Interviewer: The target is a Post-SET domain-containing protein from Solirubrobacterales.

Target sequence: MDDERAARIALNESRFRQINDKLREDLAKLPSEPEVVRFVCECGSNSCEGVIEVTLAEYEATRANSRRFLVLPRHDIAGVERIVASSPRYMVIEKRPDLGPLVDATDPRRHQH

Starting antibody Fv: VH: QVQLVQSGAEVKKPGSSVKVSCRASGGSINNQAISWVRQAPGQGLEWMGGINPLLGSTHYAQKFQGRVTITADASTSTAYMELSSLRSEDTAVYYCARLLVTAATRRGFSTIGLDYWGQGTLVTVSS VL: AIRMTQSPSSVSASVGDRVTITCRASQSIGKYFAWYQQKPGKAPKLLIYSASSLYSGVPSRFSGSGSGTDFTLTISSLQPEDFATYYCQQSYTGELTFGPGTKVDIK

Structure prediction before any mutation:
Amino acid sequence: MDDERAARIALNESRFRQINDKLREDLAKLPSEPEVVRFVCECGSNSCEGVIEVTLAEYEATRANSRRFLVLPRHDIAGVERIVASSPRYMVIEKRPDLGPLVDATDPRRHQH
Amino acid sequence: QVQLVQSGAEVKKPGSSVKVSCRASGGSINNQAISWVRQAPGQGLEWMGGINPLLGSTHYAQKFQGRVTITADASTSTAYMELSSLRSEDTAVYYCARLLVTAATRRGFSTIGLDYWGQGTLVTVSS
Amino acid sequence: AIRMTQSPSSVSASVGDRVTITCRASQSIGKYFAWYQQKPGKAPKLLIYSASSLYSGVPSRFSGSGSGTDFTLTISSLQPEDFATYYCQQSYTGELTFGPGTKVDIK
Repeated sequence: MDDERAARIALNESRFRQINDKLREDLAKLPSEPEVVRFVCECGSNSCEGVIEVTLAEYEATRANSRRFLVLPRHDIAGVERIVASSPRYMVIEKRPDLGPLVDATDPRRHQH
Repeated sequence: QVQLVQSGAEVKKPGSSVKVSCRASGGSINNQAISWVRQAPGQGLEWMGGINPLLGSTHYAQKFQGRVTITADASTSTAYMELSSLRSEDTAVYYCARLLVTAATRRGFSTIGLDYWGQGTLVTVSS
Repeated sequence: AIRMTQSPSSVSASVGDRVTITCRASQSIGKYFAWYQQKPGKAPKLLIYSASSLYSGVPSRFSGSGSGTDFTLTISSLQPEDFATYYCQQSYTGELTFGPGTKVDIK
């Protein structure tokens, strides 16, 4: 896979991460947060319309690493990412290290140390 | 604090169109999923559709498909609802309301609820 | 589209009464469900989200329960300011739908 395609995939994933993190921000303003929340699938596919129901703790664990994204089962892309957690309803994927600067730069939480 | 301020009341003739505006304050419209709900005199609430500019998605209730257009303008923090081919049955108060979006799909919005509402715009269709 | 029904269509009750309103969805919707209050001449207000969670500023005399197809709003001790119409709403699908409303009149 060439570097240009790998970068486009990572930018798509980062766009969906931004969408989910805005949703997470809005949920934090509620008097009581729902136990489980439907987030959009953060895979790199332009045609994906999937949603993933996870706990807020599961979502936050994924956000702790800027190279990690929340996707539906089988929505990982070989050659650019690896599976680091899996369940029947979702996976956590991790981008290969050379894509780190790109996904760090687009991470809405990169200033949270 | 998000506030939604709508345009004023309108009187329209059958067959014409109406465009109601909804300006968001306390944030950019690009960060607000906005929907439109109408209520005819003495009747219940009827969801018409919505827009989420962040997801790039717009969805309409089947009843209004083909007659309603919902748009947003980031430069003015304003959402719009345009309803065409007006009939007397379209006489109603039209509300904009913020969606707390939990997800959006190509088939519409999955939301917690409509937490902030505009004041409503009376549209009267009469000859 | 998911149809929502409400019962009763109206109720007359006295201050201090316990009022129960029910809503049924035409298919299972989990807890993707909300209750709204609307007073005459005013926009609706969100009361309860996720079937049972009270929204900000909503008095504790309001409570919601249910999951799946059957949902209940309870006002434990009716107050004069609770005279209003109450609407349920599903948010499970992308085409949001409201119930027909229940009018609560103070007798």

Designer: Every structure and binding outcome here comes from computation, with nothing measured.

Interviewer: What does H:N31S do in CDR-H1?

Designer: It leaves predicted binding about the same. H: and L: mark the antibody's heavy and light chains, target residues have no prefix, and each chain is numbered sequentially. The asparagine only grazes K22 and the serine has no lasting contact, so there seems little to lose. The starting design remains the running best.

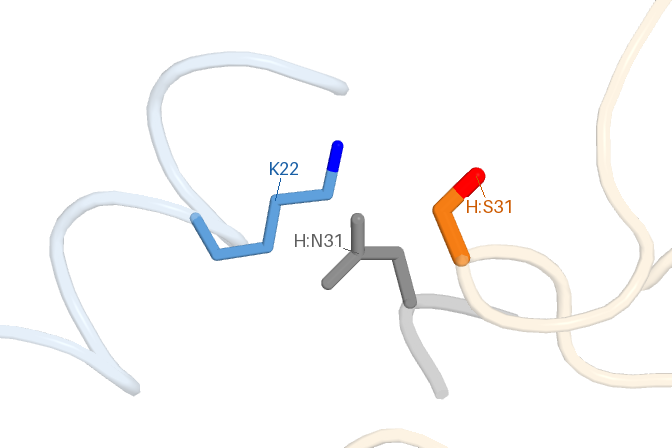
H:N31S beside target K22, with the old side chain gray, the new one orange and target residues blue. Only one of the repeated predictions is pictured each time, with dashes for its possible hydrogen bonds; some don't hold up in repeat predictions, and the text doesn't count them.

Interviewer: How about L:Y32W in CDR-L1?

Designer: That is predicted to weaken binding. The tyrosine rests against R38 and hydrogen-bonds to both R38 and E53. Tryptophan lies against V37 and R38 but makes neither bond, which suggests that this charged patch values the tyrosine hydroxyl over a larger ring.

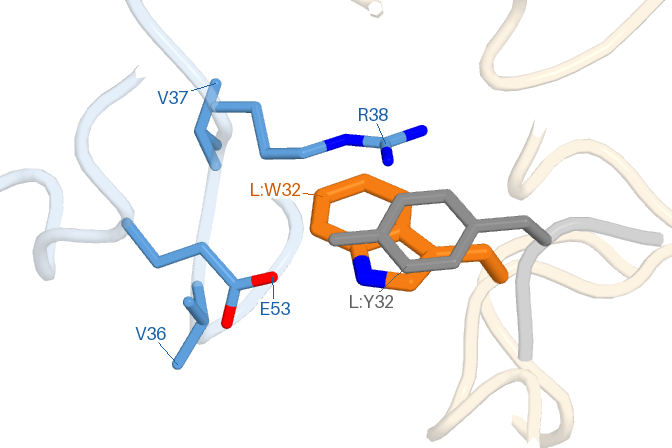
L:Y32W with target V36, V37, R38 and E53.

Interviewer: And H:S110I, in CDR-H3?

Designer: Predicted binding hardly moves. Serine's hydrogen bond to R38 gives way to isoleucine packing against R38 and V51. Elsewhere H:V101 reaches L27 while H:L54 leaves K22. The gains and losses may cancel, and serine stays.

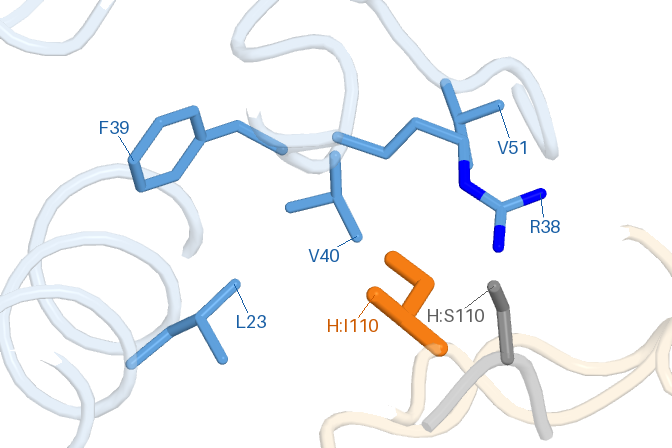
H:S110I with target L23, R38, F39, V40 and V51.

Interviewer: What happens with L:G94V in CDR-L3?

Designer: This variant is predicted to strengthen binding and becomes the running best. Neither residue keeps a contact with the target, but the backbone of nearby L:S91 gains a hydrogen bond to R38. Valine allows fewer backbone conformations than glycine, so it may steady the loop, though the contacts don't establish that.

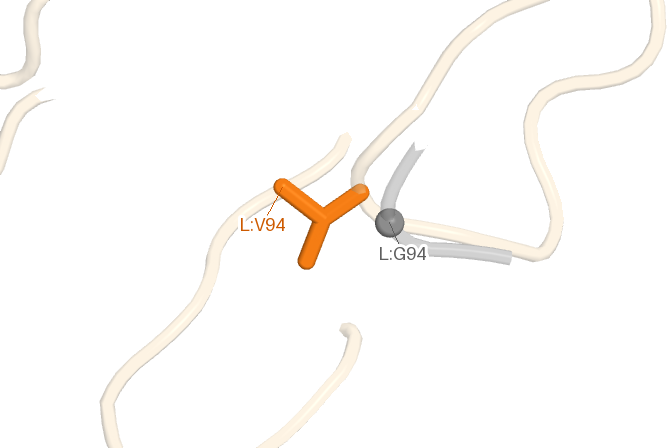
L:G94V, with no target residue near enough to draw.

Interviewer: What about L:Y49W/L:S50A, at the boundary of the framework and CDR-L2?

Designer: Together they are predicted to weaken binding. The tyrosine sits against L30 and P31 and hydrogen-bonds to the S32 backbone, whereas tryptophan keeps only L30. Alanine drops the serine's faint contact with P34. The pose shifts, and H:A103 loses its hold on R38. The missing tyrosine hydroxyl could matter, but neither substitution appears alone.

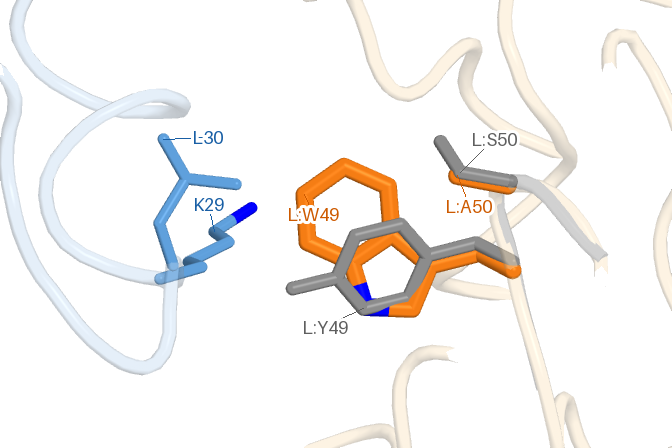
L:Y49W/L:S50A near target K29 and L30, with the old binder overlaid on the new pose.

Interviewer: How does H:Q32E/H:L100V fare, pairing CDR-H1 with CDR-H3?

Designer: The pair is predicted to strengthen binding, making it the running best. The glutamine has no stable partner, but glutamate forms a salt bridge with K29. Leucine touches L30, while the shorter valine nestles against both K29 and L30. H:R98 also settles against K29, and the H:V101 backbone bonds to D26. Complementing the lysine's charged tip and hydrocarbon stem plausibly helps, though the credit belongs to the pair.

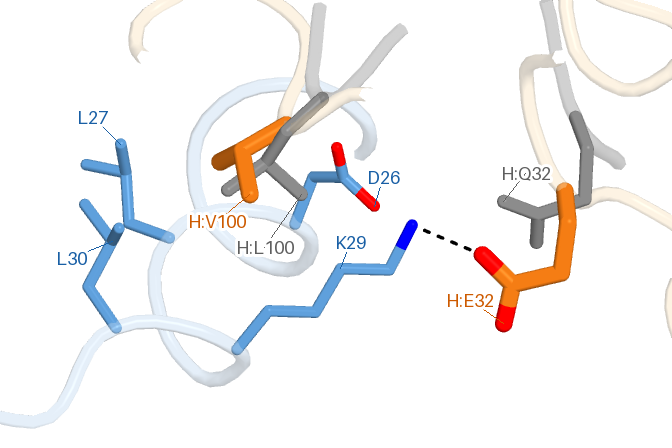
H:Q32E/H:L100V with target D26, L27, K29 and L30.

Interviewer: What comes of H:A103Q/H:T105M, both in CDR-H3?

Designer: They are predicted to weaken binding sharply. Alanine fits against R38 and F39, with its backbone hydrogen-bonded to R38, while glutamine merely brushes L23 and R38. Position H:105 makes only glancing contacts as either residue. The salt bridge from H:E32 to K29 disappears too. A poor fit against the target's strand is one possible cause, but this variant can't separate the substitutions.

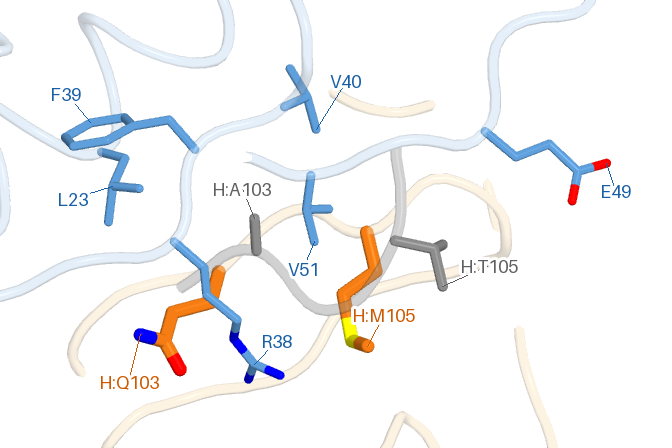
H:A103Q/H:T105M with target L23, R38, F39, V40, E49 and V51.

Interviewer: And H:A103S/L:Y55Q, which also changes CDR-L2?

Designer: This combination is predicted to weaken binding greatly. Serine loses alanine's packing and its backbone bond to R38, and glutamine only skims P31, where the tyrosine ring rests. H:R106 also comes away from E49. Both changes reduce nonpolar surface at a contact, so either or both could be responsible.

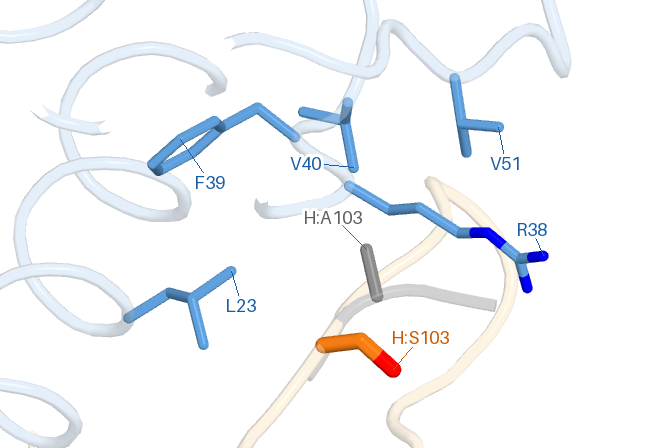
H:A103S with target L23, R38, F39, V40 and V51.

Interviewer: What does H:V101G do in CDR-H3?

Designer: It makes little difference to predicted binding. Valine lies against L23 and D26 and bonds to D26 through its backbone, while glycine is only in loose contact with them. H:V100 picks up packing on D26, which may compensate. The running best keeps its valine.

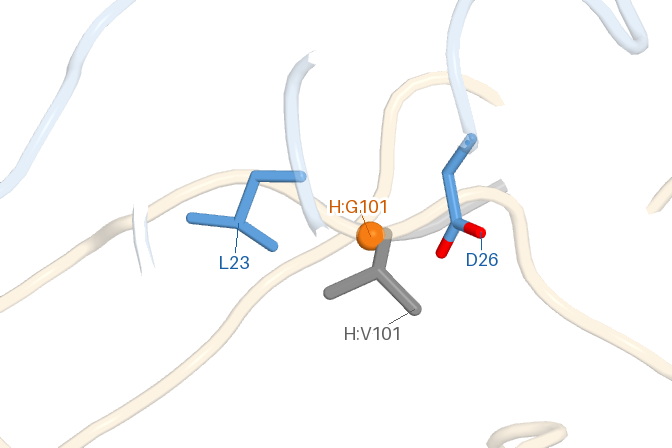
H:V101G with target L23 and D26.

Interviewer: Further along that loop, what about H:R106D?

Designer: It is predicted to weaken binding by a wide margin. The arginine packs against F16, V40, C48 and E49, and hydrogen-bonds to the backbone of C41, C43, S45, C48 and E49. Its long side chain ends in hydrogen-bond donors well suited to backbone carbonyls. Aspartate lacks that reach and those donors, and puts a negative charge beside E49. The pose shifts, consistent with losing an anchor.

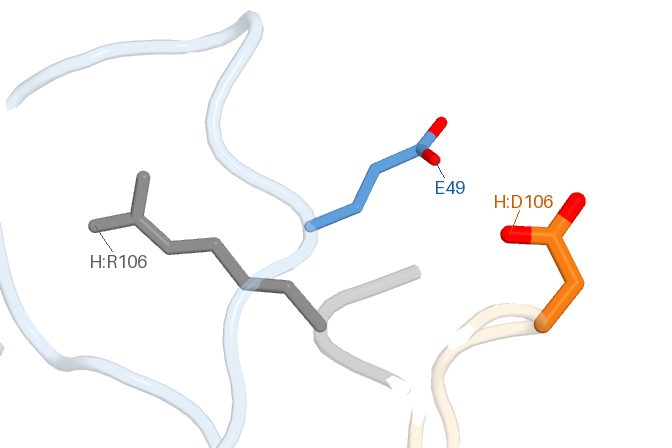
H:R106D near target E49, with the old binder overlaid on the new pose.

Interviewer: How does H:L55N turn out in CDR-H2?

Designer: The substitution is predicted to weaken binding severely. Leucine makes a hydrophobic contact with I19 on the target's helix, a surface that polar asparagine would probably suit poorly. The variant has no reliable modelled pose, so its contacts can't be read.

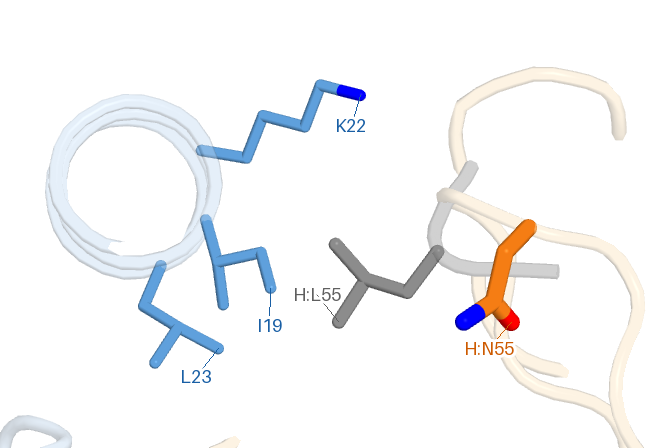
H:L55N with target I19, K22 and L23, the variant overlaid on the earlier design's pose.

Interviewer: What about H:L99E in CDR-H3?

Designer: This one is predicted to strengthen binding and takes over as the running best. Leucine only grazes D26 and K29, whereas the glutamate's backbone hydrogen-bonds to K29. No new salt bridge appears. The acid may favor the lysine's surroundings or adjust the loop, but the contacts leave its side chain's role unclear.

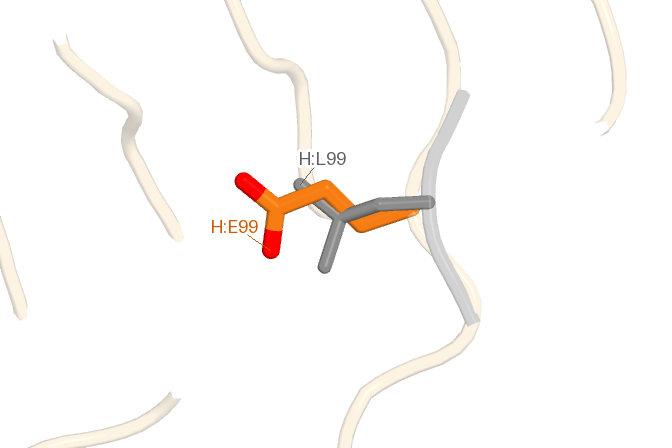
H:L99E, with no target residue close enough to show.

Interviewer: And next door, H:V100M?

Designer: That is predicted to weaken binding substantially. Methionine keeps L30 but loses K29, and H:E32 and H:R98 lose K29 as well. The original leucine also touches L30 without K29, so compact valine may be better at leaving room for the lysine to meet its partners.

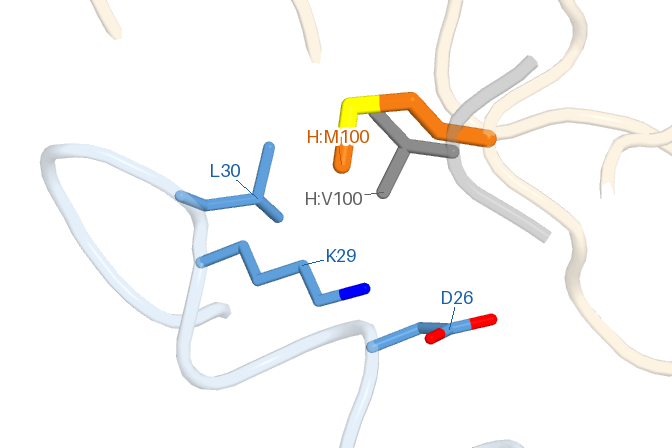
H:V100M with target D26, K29 and L30.

Interviewer: What does L:S53A change in CDR-L2?

Designer: Predicted binding stays roughly level. Serine and alanine both just brush S32, so the hydroxyl appears dispensable here. The substitution isn't carried forward.

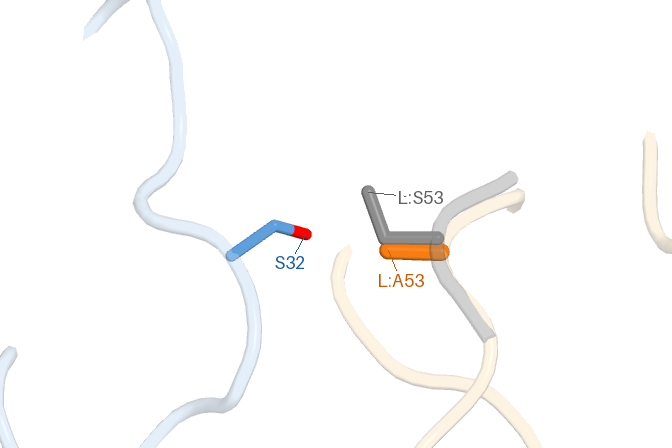
L:S53A beside target S32.

Interviewer: How about H:L54E/H:R106Y, across CDR-H2 and CDR-H3?

Designer: The variant is predicted to weaken binding heavily. Glutamate replaces leucine's packing on K22 with a salt bridge, but tyrosine gives up the arginine's whole network and only skims E49. The pose moves and H:E32 parts from K29. Given the aspartate result, losing arginine is the likelier cause, while the effect of H:L54E alone is unknown.

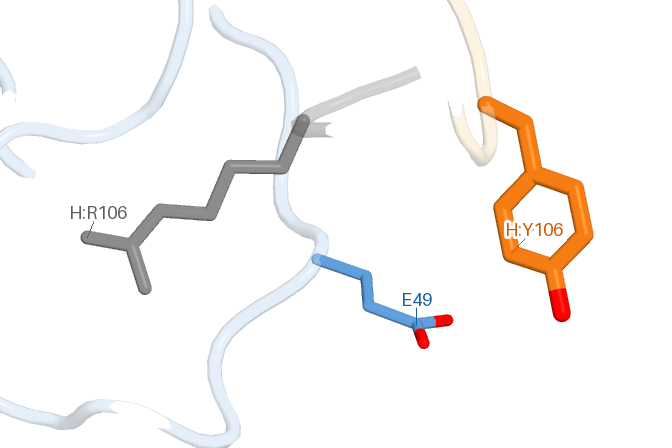
H:R106Y near target E49, with the old binder overlaid on the new pose.

Interviewer: What does H:A103Q do by itself?

Designer: Alone, it is predicted to weaken binding markedly. The backbone bond to R38 survives, but glutamine lies against I19 and V40 instead of R38 and F39, and the H:E32 salt bridge to K29 breaks. So this substitution does harm without H:T105M. With the serine variant also losing that packing, the site seems to prefer a side chain both small and nonpolar.

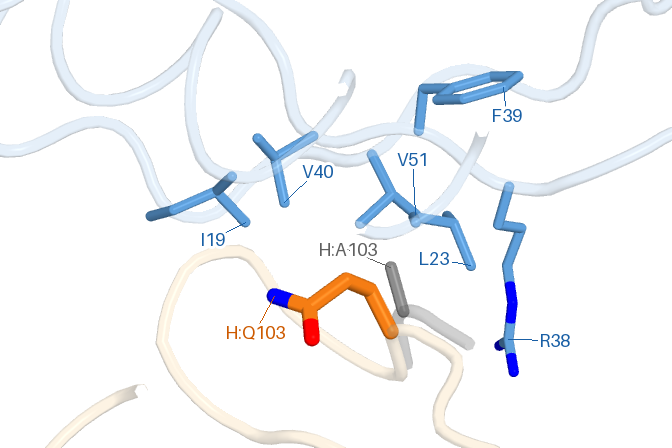
H:A103Q with target I19, L23, R38, F39, V40 and V51.

Interviewer: And H:L55W in CDR-H2?

Designer: Tryptophan there is predicted to weaken binding considerably. It keeps I19 but loses leucine's contact with K22, and H:E32 again separates from K29, despite some new contacts elsewhere. Taken with asparagine, this suggests that both hydrophobicity and leucine's size and shape matter.

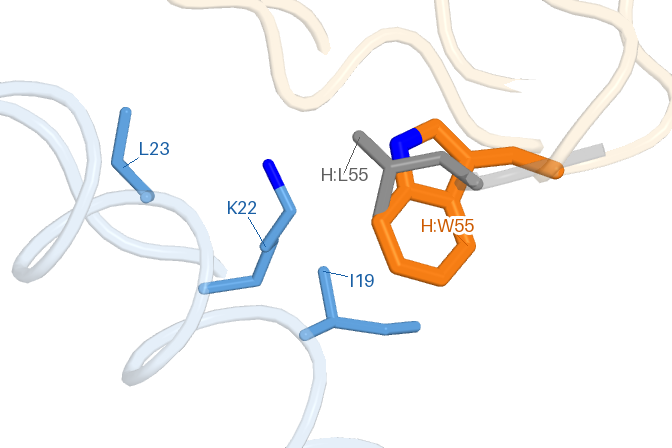
H:L55W with target I19, K22 and L23.

Interviewer: Which design is best overall?

Designer: The one carrying H:Q32E/H:L99E/H:L100V/L:G94V. It is predicted to bind far more strongly than the starting design, and its modelled interface is confident.

Final sequence: VH: QVQLVQSGAEVKKPGSSVKVSCRASGGSINNEAISWVRQAPGQGLEWMGGINPLLGSTHYAQKFQGRVTITADASTSTAYMELSSLRSEDTAVYYCAREVVTAATRRGFSTIGLDYWGQGTLVTVSS VL: AIRMTQSPSSVSASVGDRVTITCRASQSIGKYFAWYQQKPGKAPKLLIYSASSLYSGVPSRFSGSGSGTDFTLTISSLQPEDFATYYCQQSYTVELTFGPGTKVDIK

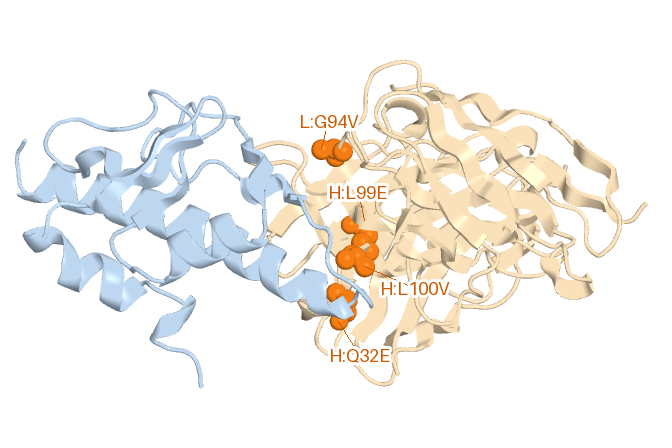
The final complex, with the target pale blue, the binder pale orange and side chains that differ from the start as orange spheres.

Interviewer: So what does this target want from a binder?

Designer: The predictions favor arginine at H:106, bonding to the backbone of the loop from C41 to E49, and alanine at H:103, fitted against R38 and F39. On the helix, they favor leucine at H:55 against I19 and K22. Around K29 and L30, they favor glutamate at H:32 together with compact valine at H:100, plus glutamate at H:99.

In the light chain, they favor tyrosine at L:32 beside R38 and E53, and valine at L:94, probably for loop shape. Tyrosine at L:49 also looks worth keeping against L30, P31 and S32, though that evidence comes from a paired change. H:31, H:101, H:110 and L:53 tolerate the substitutions tried.

The predictions argue against replacing the anchoring arginine, putting longer or bulkier residues at H:55, H:100, H:103 or L:32, and making the nonpolar contacts at H:55 or H:103 polar. Many of the largest predicted losses also break the salt bridge to K29, even from a distance, so each substitution needs judging across the whole interface.